Substitutions in a minibinder against an NADH-dependent flavin reductase

The target is an NADH-dependent flavin reductase from the Terrabacteria group.

Target sequence: MIDPREFRNTLGRFASGITIVSTVQEGEVHGMTANGFVSVSLDPPLVLVSIDHKTRMHQILPQTKTYGISILMHDQQQVSQHFAGRPQESTPEFFWHNDIPLIQDSLAYIVCDVVDEHPAGDHTLYIGRVNWISYREEEPLIFYGGKYRSLTKLEV

Starting binder sequence: MRRPEDMTPEERIELYANETPEEEAARLEMDFADAVAKFLALNPGATPAELALFKKSLIYYLDSQLGEDEDDWIEWFVEYLRRLNQ

Predicted starting complex, target first:
Amino acid sequence: MIDPREFRNTLGRFASGITIVSTVQEGEVHGMTANGFVSVSLDPPLVLVSIDHKTRMHQILPQTKTYGISILMHDQQQVSQHFAGRPQESTPEFFWHNDIPLIQDSLAYIVCDVVDEHPAGDHTLYIGRVNWISYREEEPLIFYGGKYRSLTKLEV
Amino acid sequence: MRRPEDMTPEERIELYANETPEEEAARLEMDFADAVAKFLALNPGATPAELALFKKSLIYYLDSQLGEDEDDWIEWFVEYLRRLNQ
Repeated sequence: MIDPREFRNTLGRFASGITIVSTVQEGEVHGMTANGFVSVSLDPPLVLVSIDHKTRMHQILPQTKTYGISILMHDQQQVSQHFAGRPQESTPEFFWHNDIPLIQDSLAYIVCDVVDEHPAGDHTLYIGRVNWISYREEEPLIFYGGKYRSLTKLEV
Repeated sequence: MRRPEDMTPEERIELYANETPEEEAARLEMDFADAVAKFLALNPGATPAELALFKKSLIYYLDSQLGEDEDDWIEWFVEYLRRLNQ
């Protein structure tokens, strides 16, 4: 049997960006901090998010059938912490693309329709067909070893 | 309702394979209630406002899937409230 702590530590060796997955149900914005995001296909343009069955997002996505992904910028640690249950002095601000909420001032945005759902153990993989993207030439917020990090350039 | 941490691996596999959306929602509500009970046990002097803030933050915590190197989040939150009251 694989020890859950050792498994998390092992997965933590794979550095990632950080996303906020967001949707709206009954006029209320729901967002969650996640790094279970994967590019799936270029044609058609598909991504996935891996969502734990114990989350409210897992209850919501099958109903809303849409979601936004905000890839966080290097200066948005507070946004990630807010959606991880660590209160911050200010709340995140949203903007809207076709009634889909997104985190203001992020590095990149992806808006999706849910086109498939694949249960996988205690998670479900939600396949999203991408209908809108935007990005800027800036640096991401990084997660590595269970901690927030920033990039450094490799200099000669 | 038995908790997954009290099950064998084989029992957990069967749970996840057979659980309905309604049963998943009930388990989420149970996790929420368990966390509130632990918070009140650790912070018996909690005000209604502190409890409300904890519950709001707990919603985000239970949803978060970042895999933080964690101390116990509930203990962290109790310390956070103590710092706010200084």

All structures and binding outcomes here are computational estimates, and none has been measured.

The first variant applies p.Ala25Asp and p.Phe32Met to helix 2 of the starting binder, the current lead. Ala25 grazes target Gln59, and Phe32 has no stable contact. The pair is expected to leave binding about as it is. Neither new side chain engages the target, suggesting that both sites are peripheral, although binder Tyr16 shifts from target Gly121 and Asp122 to His53. The lead is unchanged.

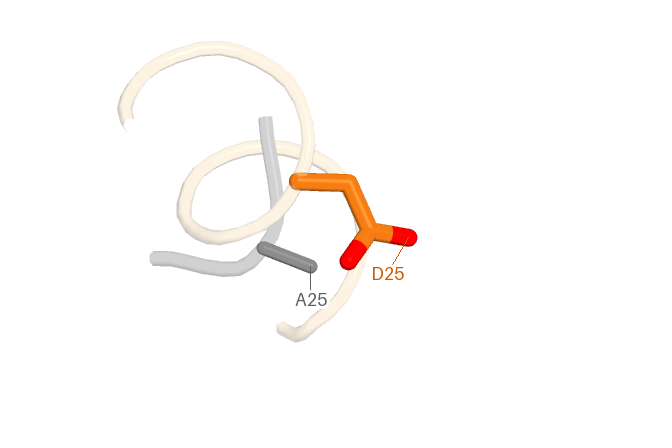
Binder p.Ala25Asp, with the old binder overlaid on the new pose and no target residue near enough to draw; close-ups show old side chains in gray, new ones in orange and target residues in blue. These views use one predicted model apiece and draw its polar contacts as dashes; some don't hold up in repeat predictions, and the text doesn't count them.

The next variant combines p.Tyr61Ser, p.Leu62Asn and p.Trp76Ala. In helix 3, Tyr61 brushes target Ala84 and Gly85, and Leu62 brushes target Lys54 and Thr55; in helix 4, Trp76 rests on target Arg86 and Pro87. Predicted affinity is far lower than the current lead's. No reliable bound pose emerges. Removing three large hydrophobic side chains may undermine both the interface and the binder's fold.

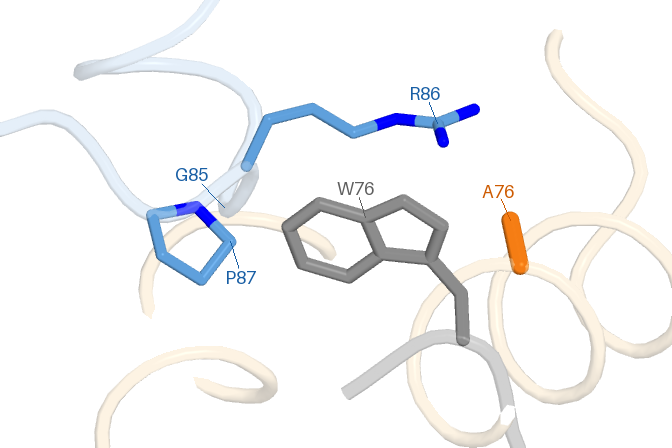
Binder p.Trp76Ala beside target Gly85, Arg86 and Pro87.

Substitutions p.Ala25Met, p.Leu28Val and p.Leu66Phe follow. Ala25 lies at the edge of target Gln59, Leu28 contacts target Arg56, and the loop residue Leu66 nestles among target Ile18, Thr33, Asn35, Phe143 and Tyr148. The set is predicted to be roughly affinity-neutral. Met25 reaches target Gln59, Val28 moves to target Lys54, and Phe66 keeps the leucine's partners, so this partly aromatic pocket seems to admit a ring. The lead stands.

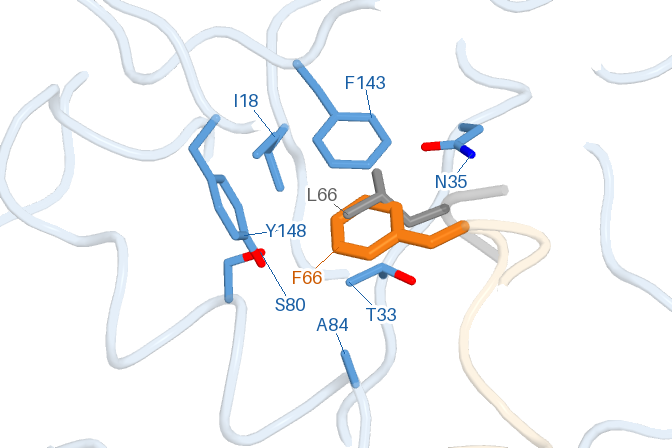
Binder p.Leu66Phe among target Ile18, Thr33, Asn35, Phe143 and Tyr148.

Another variant joins p.Leu66Phe with p.Phe77Leu and p.Tyr80Phe. Leu66 occupies the same pocket, while Phe77 and Tyr80 in helix 4 both lie against target Pro87. The computed binding outlook is strongly negative. Both new helix 4 residues still meet target Pro87, but Phe66 loses target Asn35, and binder Tyr16 and Glu24 lose packing on target Gly121 and His53, respectively. These modest changes do not explain so large a drop.

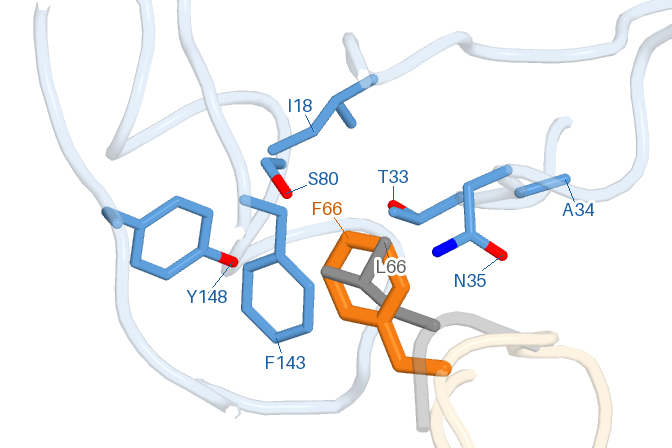
Binder p.Leu66Phe with target Ile18, Thr33, Asn35, Phe143 and Tyr148.

With p.Glu24Arg, p.Leu28Asn and p.Phe77Pro, the residues replaced are Glu24, hydrogen bonded to target His53 and His58, Leu28 on target Arg56, and Phe77 on target Pro87. Modelled binding is worse. Arg24 touches target His53 without either hydrogen bond, and Asn28 bonds to the backbone of target Lys54. Pro77 makes no lasting contact, and binder Tyr80 also leaves target Pro87. Proline lacks a backbone amide hydrogen and may distort helix 4.

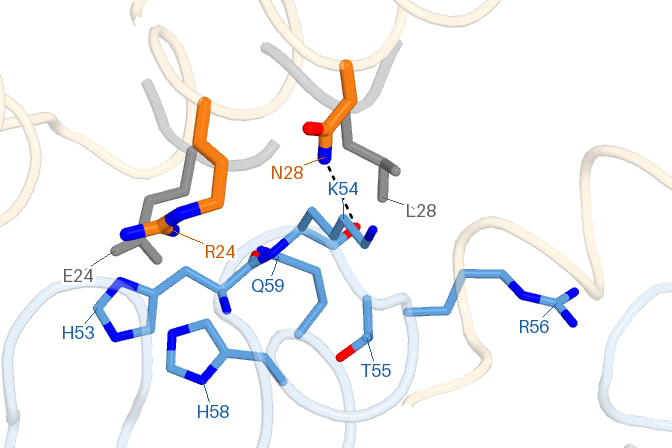
Binder p.Glu24Arg and p.Leu28Asn near target His53, Lys54, Arg56 and His58.

The pair p.Tyr60Ala and p.Gln65Gly alters helix 3 and the following loop. Tyr60 hydrogen bonds to target His82 and packs against it and Phe83. Gln65 contacts target Met32, Ala34, Ile51, Asp52 and Thr55, and bonds to the backbone of target Ser50, Asp52 and Thr33. Binding is expected to stay about the same. Ala60 only skims the surface, and Gly65 keeps just the backbone-to-backbone bond with target Thr33. The lost side-chain contacts may contribute little net benefit, or the two effects may cancel. Neither substitution is retained.

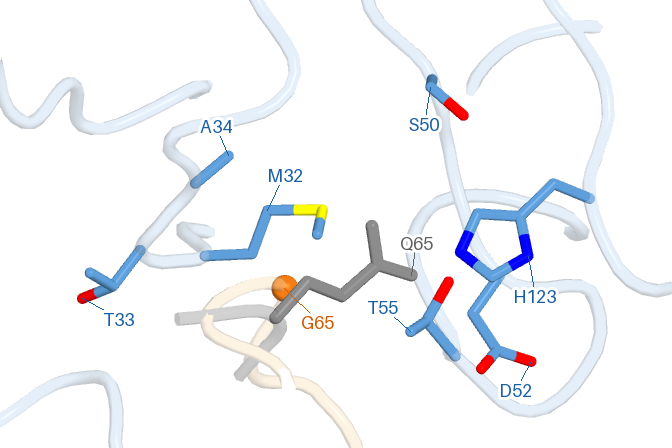
Binder p.Gln65Gly near target Met32, Thr33, Ala34 and Asp52.

In the variant with p.Asp69Asn and p.Phe77Leu, the original loop residue Asp69 grazes target Asn9 and Gly146, and Phe77 covers target Pro87. Predicted affinity is similar to that of the current lead, which stays. Asn69 has no persistent partner, while Leu77 maintains the proline contact, apparently supplying enough nonpolar surface. Phe66 and Leu77 have now each been tolerated elsewhere, so their earlier joint setback may reflect p.Tyr80Phe or the combination.

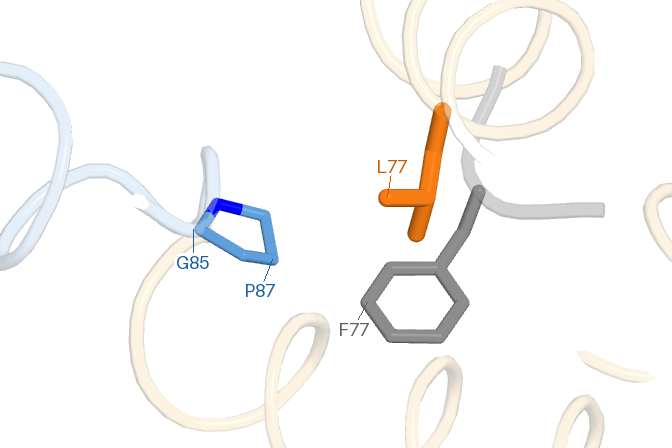
Binder p.Phe77Leu beside target Gly85 and Pro87.

Next come p.Arg12Ile, p.Ser57Met and p.Phe77Asp. Arg12 in helix 1 lightly touches target Met1, Ser57 in helix 3 sits against target Gly85, and Phe77 meets target Pro87. The set is predicted to be strongly affinity-reducing. The model cannot place the binder with confidence. Methionine may crowd the close approach to the target's glycine, and aspartate puts a charge on a nonpolar contact, but the effects cannot be separated.

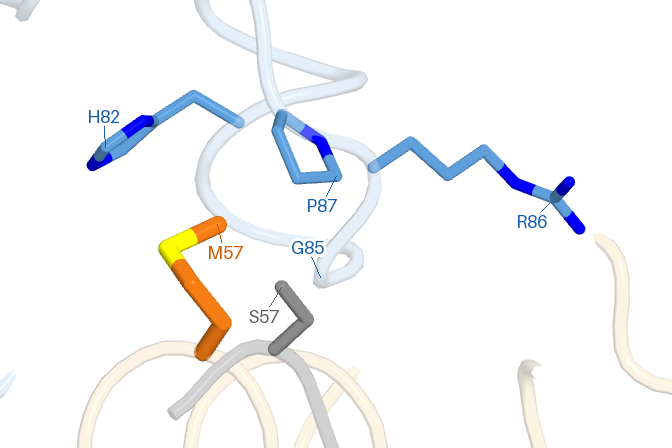
Binder p.Ser57Met near target His82, Gly85, Arg86 and Pro87.

A further variant carries p.Ser57Tyr, p.Asp63His and p.Glu68Arg. Ser57 adjoins target Gly85, Asp63 in helix 3 lies against target Arg56 and bonds to its backbone, and the loop residue Glu68 pairs with target Arg86 while touching Phe143. The predicted outlook for binding is sharply negative. Again, no dependable pose is found. Removing two acids near target arginines, and making one basic, plausibly spoils charge complementarity; bulk at position 57 may also interfere.

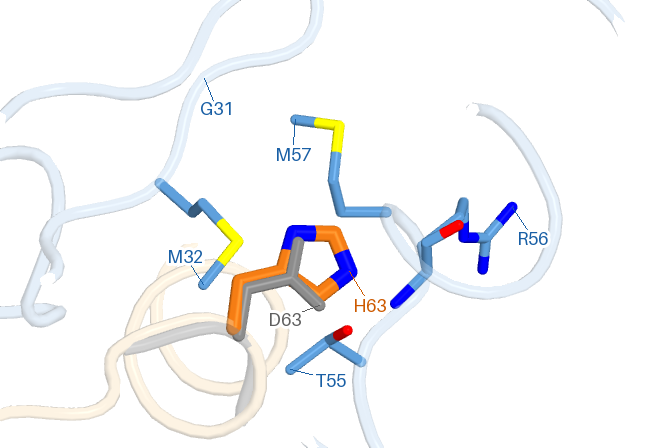
Binder p.Asp63His near target Met32, Thr55, Arg56 and Met57.

Substitutions p.Glu24Lys, p.Ser57Asp and p.Glu70Thr replace the glutamate bonded to target His53 and His58, the serine on target Gly85, and a helix 4 glutamate with no regular contact. Computed binding is worse. Lys24 bonds to target His58 but leaves His53, Asp57 touches target Gly85 and Pro87, and Thr70 remains unengaged. A carboxylate may be costly to desolvate against that glycine and proline, though the lysine could also be responsible.

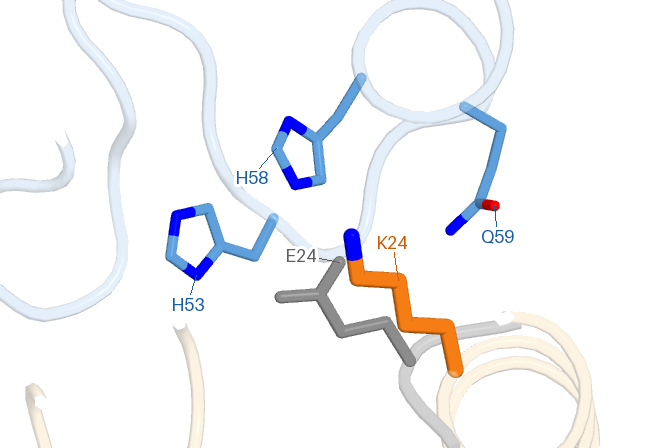
Binder p.Glu24Lys beside target His53, His58 and Gln59.

The combination p.Pro9Val, p.Tyr60Thr and p.Phe77Ser affects Pro9 in helix 1, which has no consistent contact, Tyr60 on target His82 and Phe83, and Phe77 on target Pro87. It is expected to weaken binding. Val9 stays clear of the target, Thr60 contacts target Phe83, Ala84 and Gly85, and Ser77 loses the proline. Binder Ser57 also loses target Gly85. Since a variant with Ala60 was tolerated, reduced hydrophobic bulk at position 77 is a plausible cause.

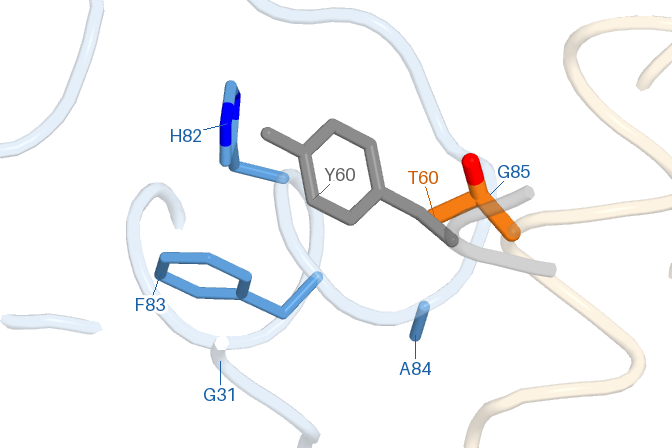
Binder p.Tyr60Thr near target His82, Phe83, Ala84 and Gly85.

The variant with p.Glu24Leu, p.Leu28Ile and p.Tyr60Leu replaces Glu24 at target His53 and His58, Leu28 at target Arg56, and Tyr60 at target His82 and Phe83. Its predicted affinity is higher, and it becomes the current lead. Leu24 packs against target His53, Ile28 against Lys54, and Leu60 against His82 and Phe83. The histidine hydrogen bonds are gone, suggesting that nonpolar packing serves these surfaces well without the cost of desolvating polar groups. No single substitution can be credited.

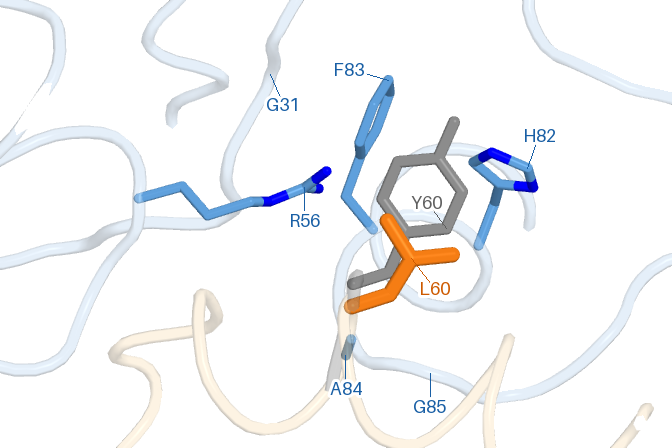
Binder p.Tyr60Leu near target Arg56, His82 and Phe83.

On this background, p.Ile59Arg and p.Gln65Gly replace the helix 3 isoleucine resting on target Arg56 and the glutamine that reaches from target Thr33 to Asp52. The pair is predicted to be affinity-enhancing and is carried into the current lead. Arg59 lies against target Arg56 despite their like charges, and Gly65 preserves the backbone bond to target Thr33. The contacts offer no clear explanation. Arginines can stack, and glycine may ease the loop's fit, but Gly65 brought no evident gain when paired earlier with Ala60.

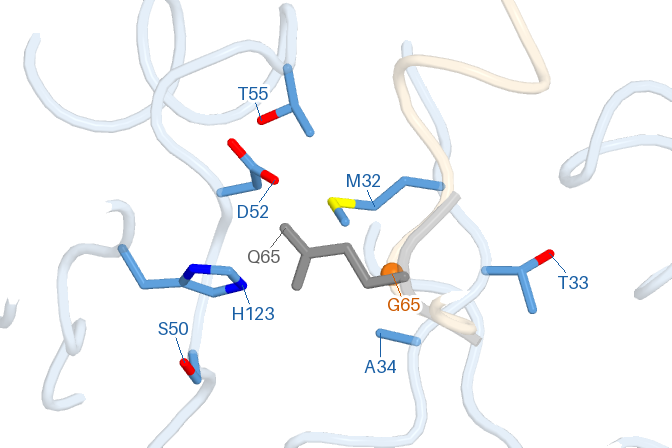
Binder p.Gln65Gly beside target Met32, Thr33, Ala34 and Asp52.

Substitutions p.Glu5Ser, p.Arg59Asp and p.Gly65Glu change Glu5, a loop residue without a steady partner, Arg59 on target Arg56, and Gly65, bonded to target Thr33. The modelled binding outlook is negative. Ser5 is likewise unengaged, and Asp59 scarcely reaches target Arg56 despite its complementary charge. Glu65 restores much of the glutamine's packing and bonds to target His123, but places its charge near target Asp52. That repulsion and the lost packing at position 59 may outweigh the added contacts.

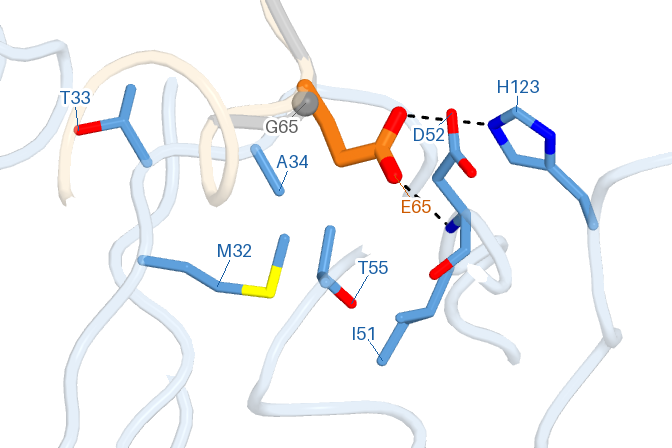
Binder p.Gly65Glu among target Met32, Thr33, Asp52 and His123.

Another variant combines p.Tyr16Val, p.Ile28Leu and p.Arg59Ala. Tyr16 in helix 1 covers target Gly121 and Asp122, Ile28 meets target Lys54, and Arg59 meets target Arg56. Predicted binding is worse than the current lead's. Val16 keeps only target Asp122, Leu28 still touches target Lys54, and Ala59 hardly reaches target Arg56. Binder Asp31 also loses its salt bridge to target Lys54. The shorter side chains probably leave too little packing.

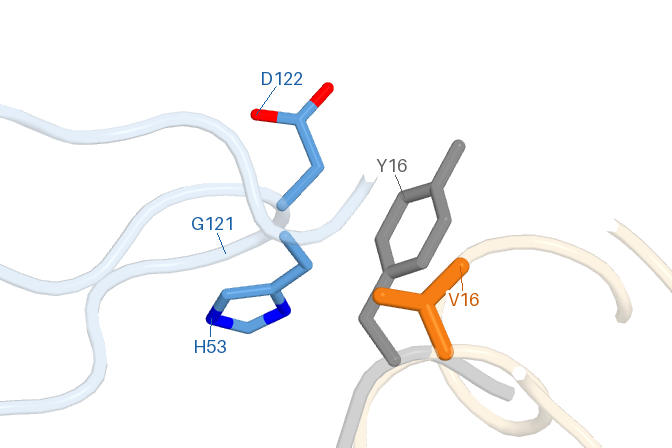
Binder p.Tyr16Val near target His53, Gly121 and Asp122.

The best design overall carries p.Glu24Leu, p.Leu28Ile, p.Ile59Arg, p.Tyr60Leu and p.Gln65Gly. It has a confidently modelled interface and is predicted to bind far better than the starting binder.

Final binder sequence: MRRPEDMTPEERIELYANETPEELAARIEMDFADAVAKFLALNPGATPAELALFKKSLRLYLDSGLGEDEDDWIEWFVEYLRRLNQ

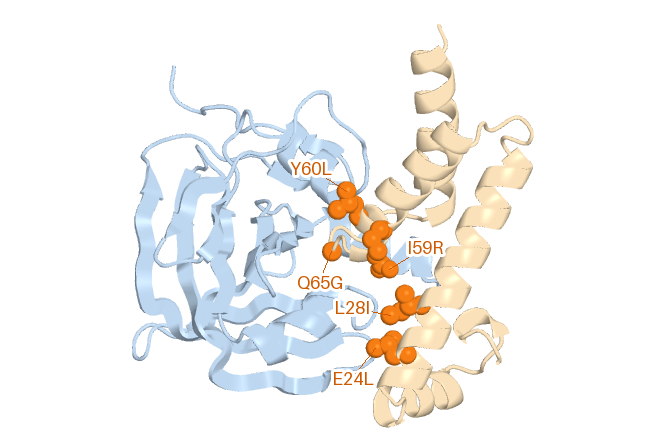
The final complex, with the target in pale blue, the binder in pale orange and side chains that differ from the start as orange spheres.

For this target, the predictions favor hydrophobic cover for its Gly85 to Pro87 loop, supplied by binder Trp73, Trp76, Phe77 and Tyr80, with a small residue at position 57. The binder's loop needs a backbone bond from position 65 to target Thr33, for which glycine suffices, and a hydrophobic residue at 66 near target Phe143. Aliphatic side chains at binder 24 and 28 suit target His53 and Lys54, Tyr16 covers target Gly121 and Asp122, and a long side chain at binder 59 reaches target Arg56. Leu60 accompanies the predicted gain but has no steady contact in the final model. Acids meet the target's basic residues: binder Asp31 with Lys54, Asp63 with Arg56, Glu68 with Arg86, Asp69 with Arg5 and Arg8, and Asp72 with Arg5.

Although every variant changes several residues, the predictions argue against shrinking binder Tyr16, Arg59 or Trp76, placing proline or polar residues at 77, adding bulk or charge at 57, making 24 basic or 65 acidic, and removing the acids at 63 and 68.